# Fitting an antibody to a bacterial DUF2158 protein

How do you grip a surface that is oily in one place and charged right beside it? That is the problem posed by our target, a bacterial DUF2158 domain-containing protein. Its strands offer hydrophobic side chains and backbone hydrogen bonds, while a neighboring loop mixes acidic, basic and aromatic groups. Our binder is an antibody Fv. Every structure and binding effect you will meet here is predicted by computation, not measured.

Here is the target: MVSKEVYVVGDIVVLRSGGPNMTVNEVITESYKGKDGLCKESYFCQWFVNSRLESGLFSQESLLNMSL

And here is the starting antibody: VH: QVQLVQSGAEVKKPGSSVKVSCKASGGDLDNSSIGWVRQAPGQGLEWVGSVFPYTGKANYARKFQGRVTITADKSSNIAYMELTSLRFEDTAVYYCARRELPIDYDLGRITYLPYYVWGQGTTVTVSS VL: QSALTQPPSASGSPGQSVTISCTGTYNDILEGYFASWYQQHAGKVPKLMIFEASKRPSGVPDRFSGSKSGNTASLTVSGLQAEDEADYYCSSRISGKSQWVFGGGTKLTVL

Folding the sequences together gives this model.
Amino acid sequence: MVSKEVYVVGDIVVLRSGGPNMTVNEVITESYKGKDGLCKESYFCQWFVNSRLESGLFSQESLLNMSL
Amino acid sequence: QVQLVQSGAEVKKPGSSVKVSCKASGGDLDNSSIGWVRQAPGQGLEWVGSVFPYTGKANYARKFQGRVTITADKSSNIAYMELTSLRFEDTAVYYCARRELPIDYDLGRITYLPYYVWGQGTTVTVSS
Amino acid sequence: QSALTQPPSASGSPGQSVTISCTGTYNDILEGYFASWYQQHAGKVPKLMIFEASKRPSGVPDRFSGSKSGNTASLTVSGLQAEDEADYYCSSRISGKSQWVFGGGTKLTVL
Repeated sequence: MVSKEVYVVGDIVVLRSGGPNMTVNEVITESYKGKDGLCKESYFCQWFVNSRLESGLFSQESLLNMSL
Repeated sequence: QVQLVQSGAEVKKPGSSVKVSCKASGGDLDNSSIGWVRQAPGQGLEWVGSVFPYTGKANYARKFQGRVTITADKSSNIAYMELTSLRFEDTAVYYCARRELPIDYDLGRITYLPYYVWGQGTTVTVSS
Repeated sequence: QSALTQPPSASGSPGQSVTISCTGTYNDILEGYFASWYQQHAGKVPKLMIFEASKRPSGVPDRFSGSKSGNTASLTVSGLQAEDEADYYCSSRISGKSQWVFGGGTKLTVL
């Protein structure tokens, strides 16, 4: 809804449900099919938990922009 | 269950072209990416490229850029790989393989599914 | 030359465990999120054994396990059986390149 944005590599994002700030590392096209039946882009993100680098692939709808 | 059935063996001369087909049955191609992987005699698996049938967008391994075209016809549920300017080293078994695109029903982490369903392979022999 | 390096061979006796490694390059880092393992018997099509570094598809025995540490993914086959003799390939999407790659393959021999 309000937070649906197009993100780019280097953006800082967070899950709408909360959690750590994440850096967008890559935009991956045609990665999943939305409820509307359209192929959608997703965001491969990285973040740290203490000193351990974590990663994951997230839908556009699940993210909020934390960049200024 | 989705199955992939490929076209039959081909014998080709150097400099010619080959077009291999890959038909999906038991499902359609819309929710997938179709990849092409080849294996020369006694050698390992080598990714050639892929296509997203829904959009028609293709990606190719750098080694094949300019010589390969990968397409899909959603109405017939057939994907194609065409390789041109054939050389002796293009002799291989060519597999098509399917990875599913997950359907987004939740907001959260997406699984990036690998190639799971494989065609039986198509032998392409390049000889003079 | 593959962006994923595997040993060309591995061996073990029935009942033992064998681990096969798969290492990304300095320039093409292996992400566990995209890492998978395939088994291929002679003359057969490849079969998916592990995806997302450690997950097993339905029907794959739990004696096949996967893990990742740093830039290296590992496939461990425990309780070796004769039918485990096959070629094993790691595979991954390479981040930032929209490319899939396979390792060079490891021939596993059961002694």

Numbering runs sequentially along each chain. I call antibody residues heavy or light, and compare each variant with the best design so far.

## Heavy I to W at position 110

Predicted affinity holds about level, so we keep I. This CDR-H3 residue lies against target Y32, L57, F58 and S59, and its backbone hydrogen-bonds to L57. W preserves that bond and most of the packing but loses F58. Extra bulk apparently buys nothing.

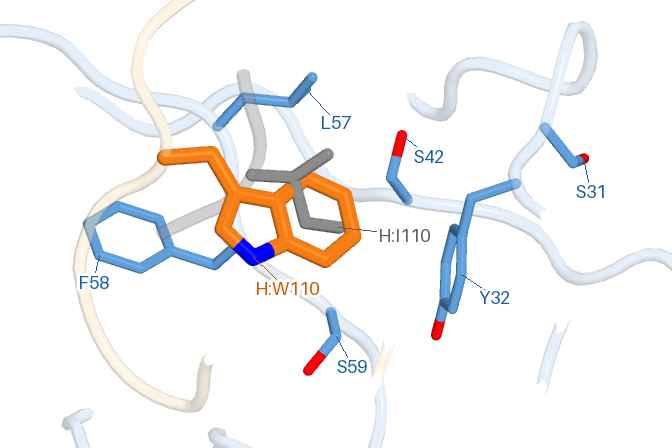
Heavy I to W at position 110 near target Y32, L57 and F58, with the old side chain gray, the new one orange and target residues blue. Only one of the repeated predictions is pictured each time, with dashes for its possible hydrogen bonds; a bond that most other predictions lack is treated as absent in the text.

## Heavy L to P at position 101; light Y to N at 33, F to Y at 34, S to D at 95

These changes are expected to hurt, and we drop them. Light Y33 and F34, in CDR-L1, had covered target F44 and its neighbors. Shrinking one ring to an amide could weaken that cover, and proline could distort CDR-H3, but the variant yields no reliable pose to check.

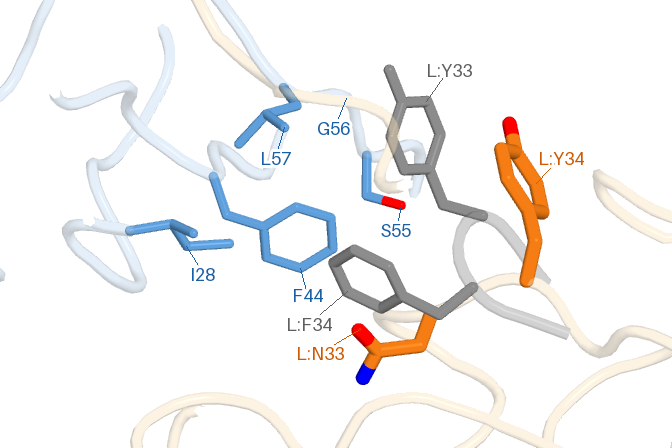
Light Y to N at position 33 and F to Y at 34, overlaid on the earlier pose near target I28, F44 and L57.

## Heavy S to N at position 33, T to D at 55

This pair is predicted to stabilize the complex, and we carry it forward. Neither new residue steadily touches the target, and heavy 55, in CDR-H2, gives up its contact with target E30. Meanwhile heavy R99 forms a salt bridge with E30, so the benefit may be indirect.

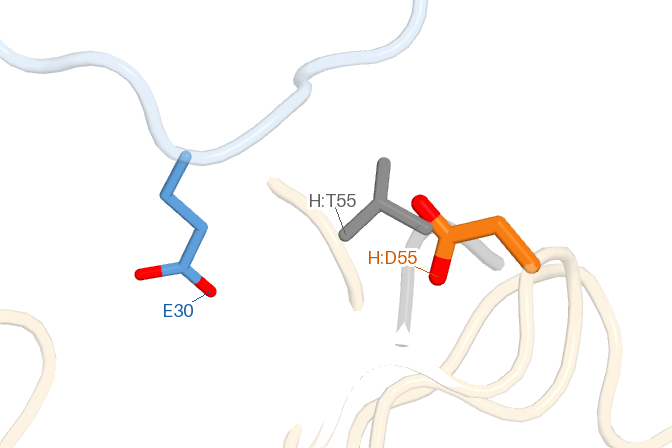
Heavy T to D at position 55, with target E30.

## Light Y to K at position 33, R to Y at 93

Predicted affinity falls, and we keep the originals. Light Y33 had rested on target F44, S55 and G56; K finds no lasting contact. In CDR-L3, Y cannot replace the salt bridge from light R93 to target E26. Either loss could be responsible.

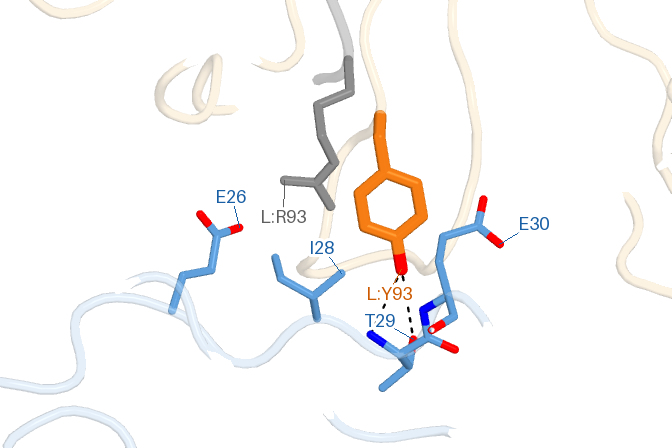
Light R to Y at position 93, near target E26 and I28.

## Heavy L to T at position 107, G to D at 108, L to P at 113; light L to R at 30

This set is predicted to destabilize the complex severely, so it goes. Heavy L107 had leaned on target E61 and S62, and light L30 on target F44. Both become polar, while CDR-H3 loses a flexible glycine and gains a proline. Without a trustworthy pose, these remain only suspects.

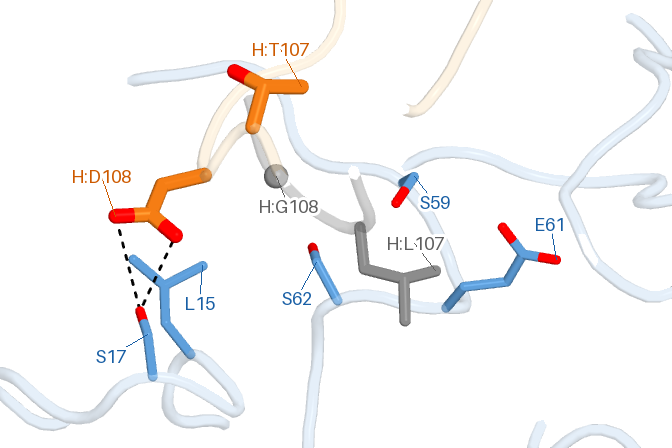
Heavy G to D at position 108 and L to T at 107, near target S59, E61 and S62.

## Light E to N at position 31

We see no real change in predicted binding, and E stays. It only grazed target Q46, L53 and S55, whereas N hydrogen-bonds to S55. A new hydrogen bond need not pay, perhaps because it merely replaces one to water.

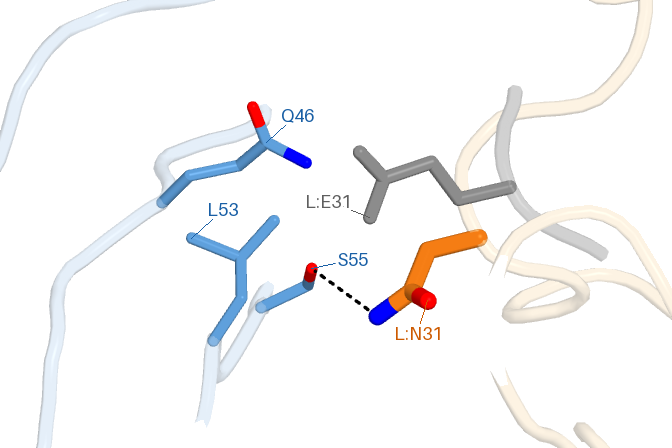
Light E to N at position 31, near target Q46, L53 and S55.

## Heavy Y to L at position 54, E to R at 100, I to L at 110; light E to N at 31

Together these are predicted to boost binding, giving a new best design so far. Heavy L54 still meets target L38. Heavy L110 keeps the backbone bond to target L57 and packs along that strand, though it leaves Y32. Heavy R100 and light N31 make no stable contact, and the interface does not reveal where the gain comes from.

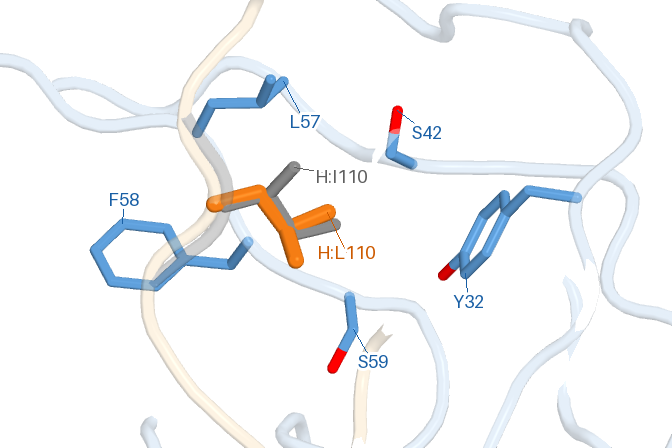
Heavy I to L at position 110, near target Y32, L57, F58 and S59.

## Heavy L to Y at position 101, Y to F at 112

Predicted affinity rises, and both changes stay. Watch the jobs change hands within CDR-H3 as the pose shifts. Heavy Y112 had hydrogen-bonded to target E30 and packed against I28, E30 and L57; F112 withdraws. Heavy 101, previously just brushing the target, now bonds to E30 and lies against E30, Y32 and L57. A ring bearing a hydroxyl plausibly suits this meeting of acid and oil.

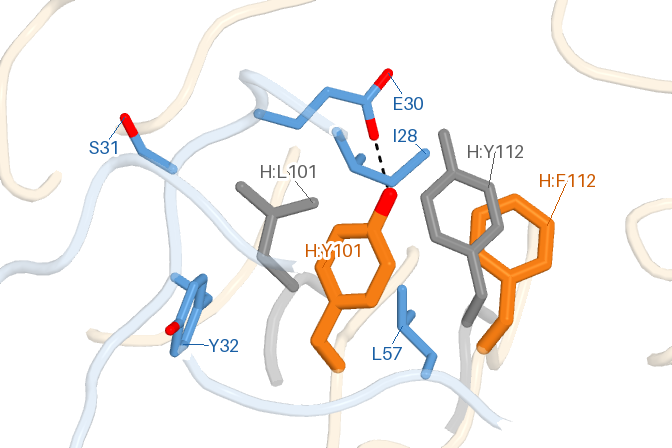
Heavy L to Y at position 101 and Y to F at 112, near target E30, Y32 and L57.

## Heavy D to Y at position 55, R to S at 99, R to N at 109, L to I at 110

The combination is expected to hurt badly, and we discard it. Heavy S99 loses the salt bridge to target E30, and heavy N109 loses the hydrogen bond to the target S55 backbone. Heavy 55 trades target S31 and L38 for C39. Heavy I110 keeps the same partners as L, so I would suspect the lost polar links first.

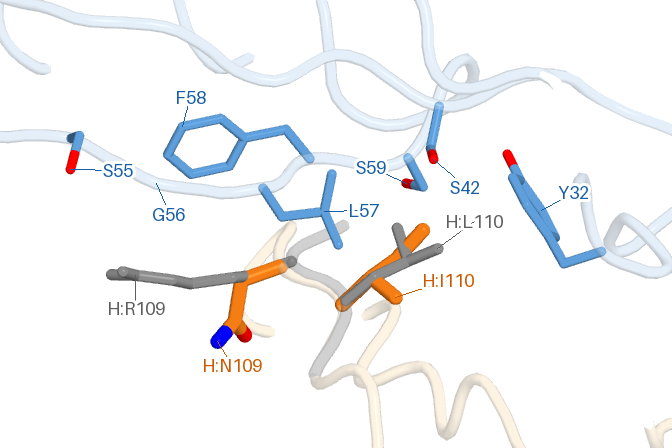
Heavy L to I at position 110 and R to N at 109, near target S55, L57 and F58.

## Heavy D to Y at position 30; light F to G at 34

Predicted affinity drops sharply, so neither is kept. In CDR-H1, heavy D30 had formed a salt bridge with target K33, which Y merely rests against. Glycine removes the light-chain ring that covered target I28 and F44. New hydrogen bonds from the light chain to target E26 apparently cannot compensate.

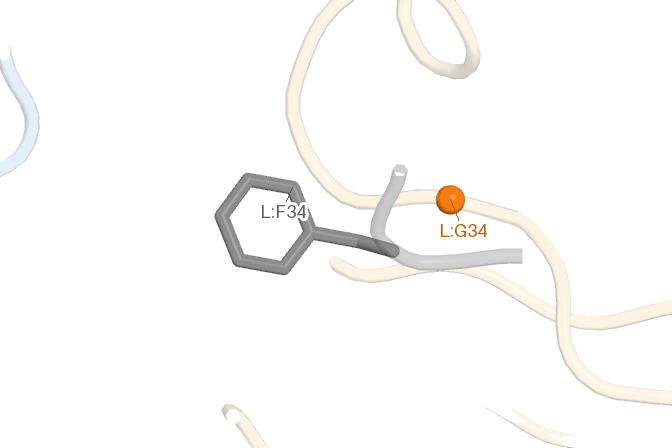
Light F to G at position 34, with the old binder overlaid on the new pose and no target residue close enough to draw.

## Heavy Y to V at position 101, L to I at 107

This variant is predicted to diminish binding, and we move on without it. Valine has neither the hydroxyl for target E30 nor the reach to pack on L57. Heavy 107 only skims the target before and after, making position 101 the likelier cause.

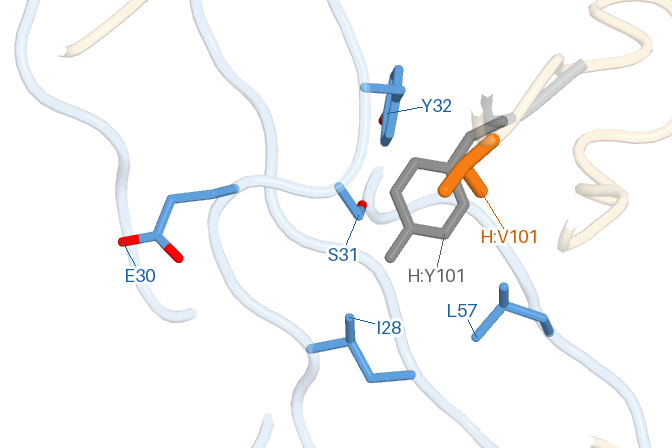
Heavy Y to V at position 101, near target E30, Y32 and L57.

## Light P to H at position 57

Predicted affinity is essentially unchanged, and P remains. Neither side chain at this CDR-L2 position engages the target.

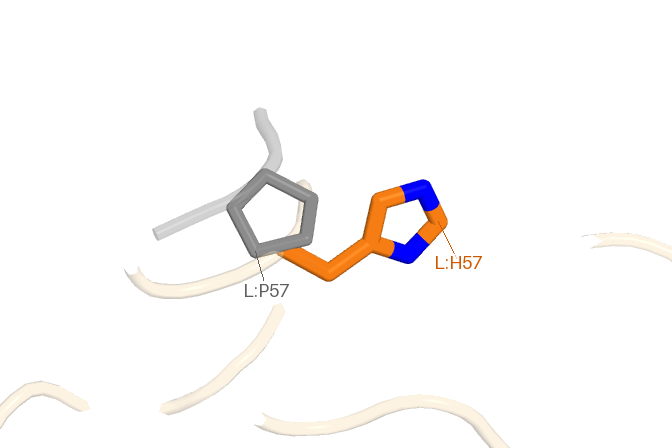
Light P to H at position 57, with no target residue near enough to show.

## Light W to Y at position 100

This change is expected to help, and it joins the best design so far. In CDR-L3, W only brushed target E30, and Y makes no persistent contact. Light N31 even loses a hydrogen bond to target E26. The contacts do not explain this gain.

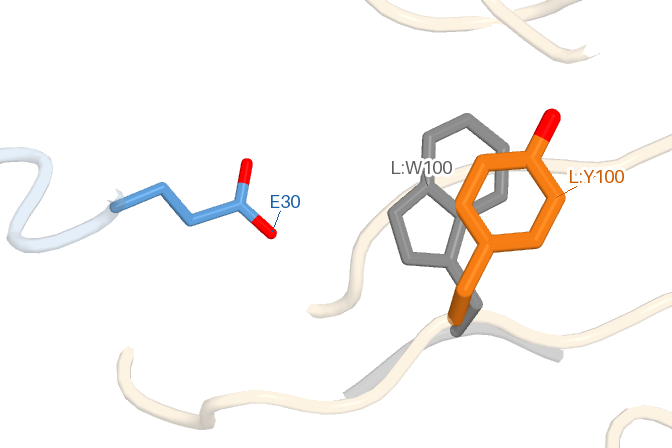
Light W to Y at position 100, with target E30.

## Heavy K to R at position 57, Y to H at 105, L to R at 107, L to Q at 110

These changes are predicted to destabilize the complex greatly, and we reject them. The pose moves. Heavy R57 reaches target E30, but heavy R107 finds no partner, and heavy H105 loses tyrosine's hold on target K33, G34 and K35. Heavy Q110 retains the backbone bond to target L57 but none of the packing, as might happen when an amide faces an oily patch.

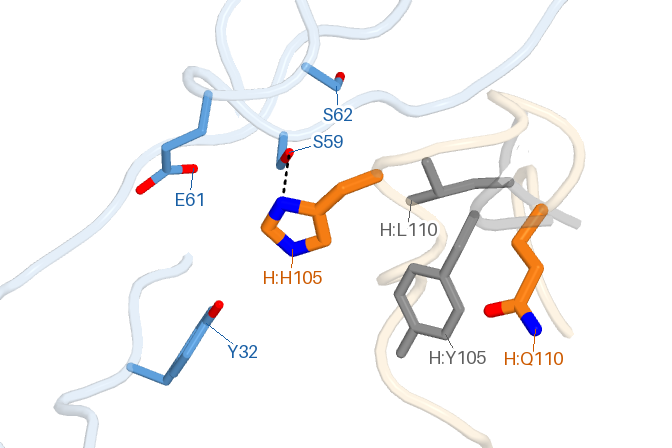
Heavy L to Q at position 110 and Y to H at 105, with the old binder overlaid on the new pose, near target Y32, S59, E61 and S62.

## Heavy G to V at position 108, L to V at 110, F to W at 112; light Y to I at 33

Predicted affinity falls steeply, and the set is dropped. Heavy G108 had hydrogen-bonded through its backbone to target S59; V instead touches L15 and S62, perhaps because it cannot adopt glycine's geometry. Heavy V110 loses target Y32, heavy W112 reaches target E30, and light I33 still meets target F44. We cannot isolate a culprit.

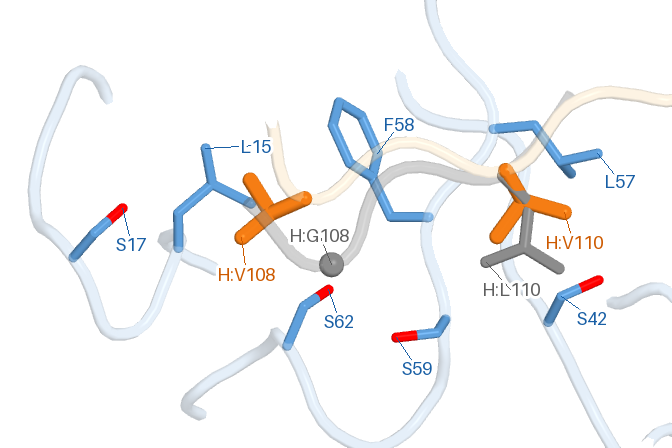
Heavy L to V at position 110 and G to V at 108, near target L15, L57, S59 and S62.

## Heavy F to L at position 52, D to K at 55, Y to F at 101; light Y to F at 33

This variant is predicted to diminish binding strongly, and we leave it behind. Heavy F101 touches more target residues but lacks the hydroxyl that bonded to E30. Heavy L52 loses target Y32 and L38, and heavy K55 loses the hydrogen bond to target S31. Light F33 stays on target F44. Wider packing at one position seems unable to offset the losses.

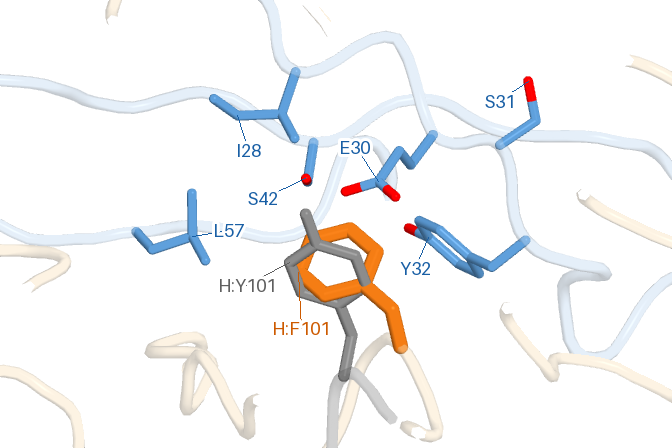
Heavy Y to F at position 101, near target I28, E30, S42 and L57.

## What this target wants

The best design overall carries heavy N33, L54, D55, R100, Y101, L110 and F112, with light N31 and Y100. Its modelled interface is confident, and its predicted affinity is far above the start.

Here is its sequence: VH: QVQLVQSGAEVKKPGSSVKVSCKASGGDLDNSNIGWVRQAPGQGLEWVGSVFPLDGKANYARKFQGRVTITADKSSNIAYMELTSLRFEDTAVYYCARRRYPIDYDLGRLTFLPYYVWGQGTTVTVSS VL: QSALTQPPSASGSPGQSVTISCTGTYNDILNGYFASWYQQHAGKVPKLMIFEASKRPSGVPDRFSGSKSGNTASLTVSGLQAEDEADYYCSSRISGKSQYVFGGGTKLTVL

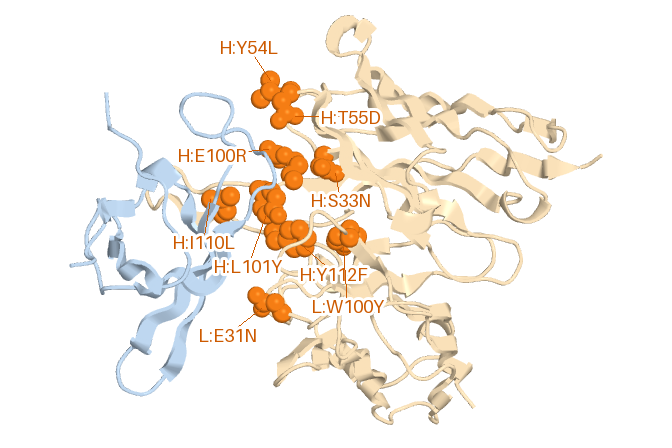
The final complex, with the target pale blue, the binder pale orange and the side chains that differ from the start as orange spheres.

The predictions favor a CDR-H3 that runs along target S55 to S59, with glycine at heavy 108, arginine at 109 and a sizeable hydrophobic side chain at 110. They favor aromatic rings at light 33 and 34 over target F44 and I28. Around the target's loop, they favor heavy F52, L54 and Y105 for packing, and heavy D55 for its hydrogen bond to S31.

The target's acids want partners: heavy R99 and Y101 for E30, and light R93 for E26. Avoid stripping those partners, removing the rings, putting polar groups on the oily patches or adding prolines to CDR-H3. Most of these lessons come from changes made together, so treat each single position as a hypothesis to test.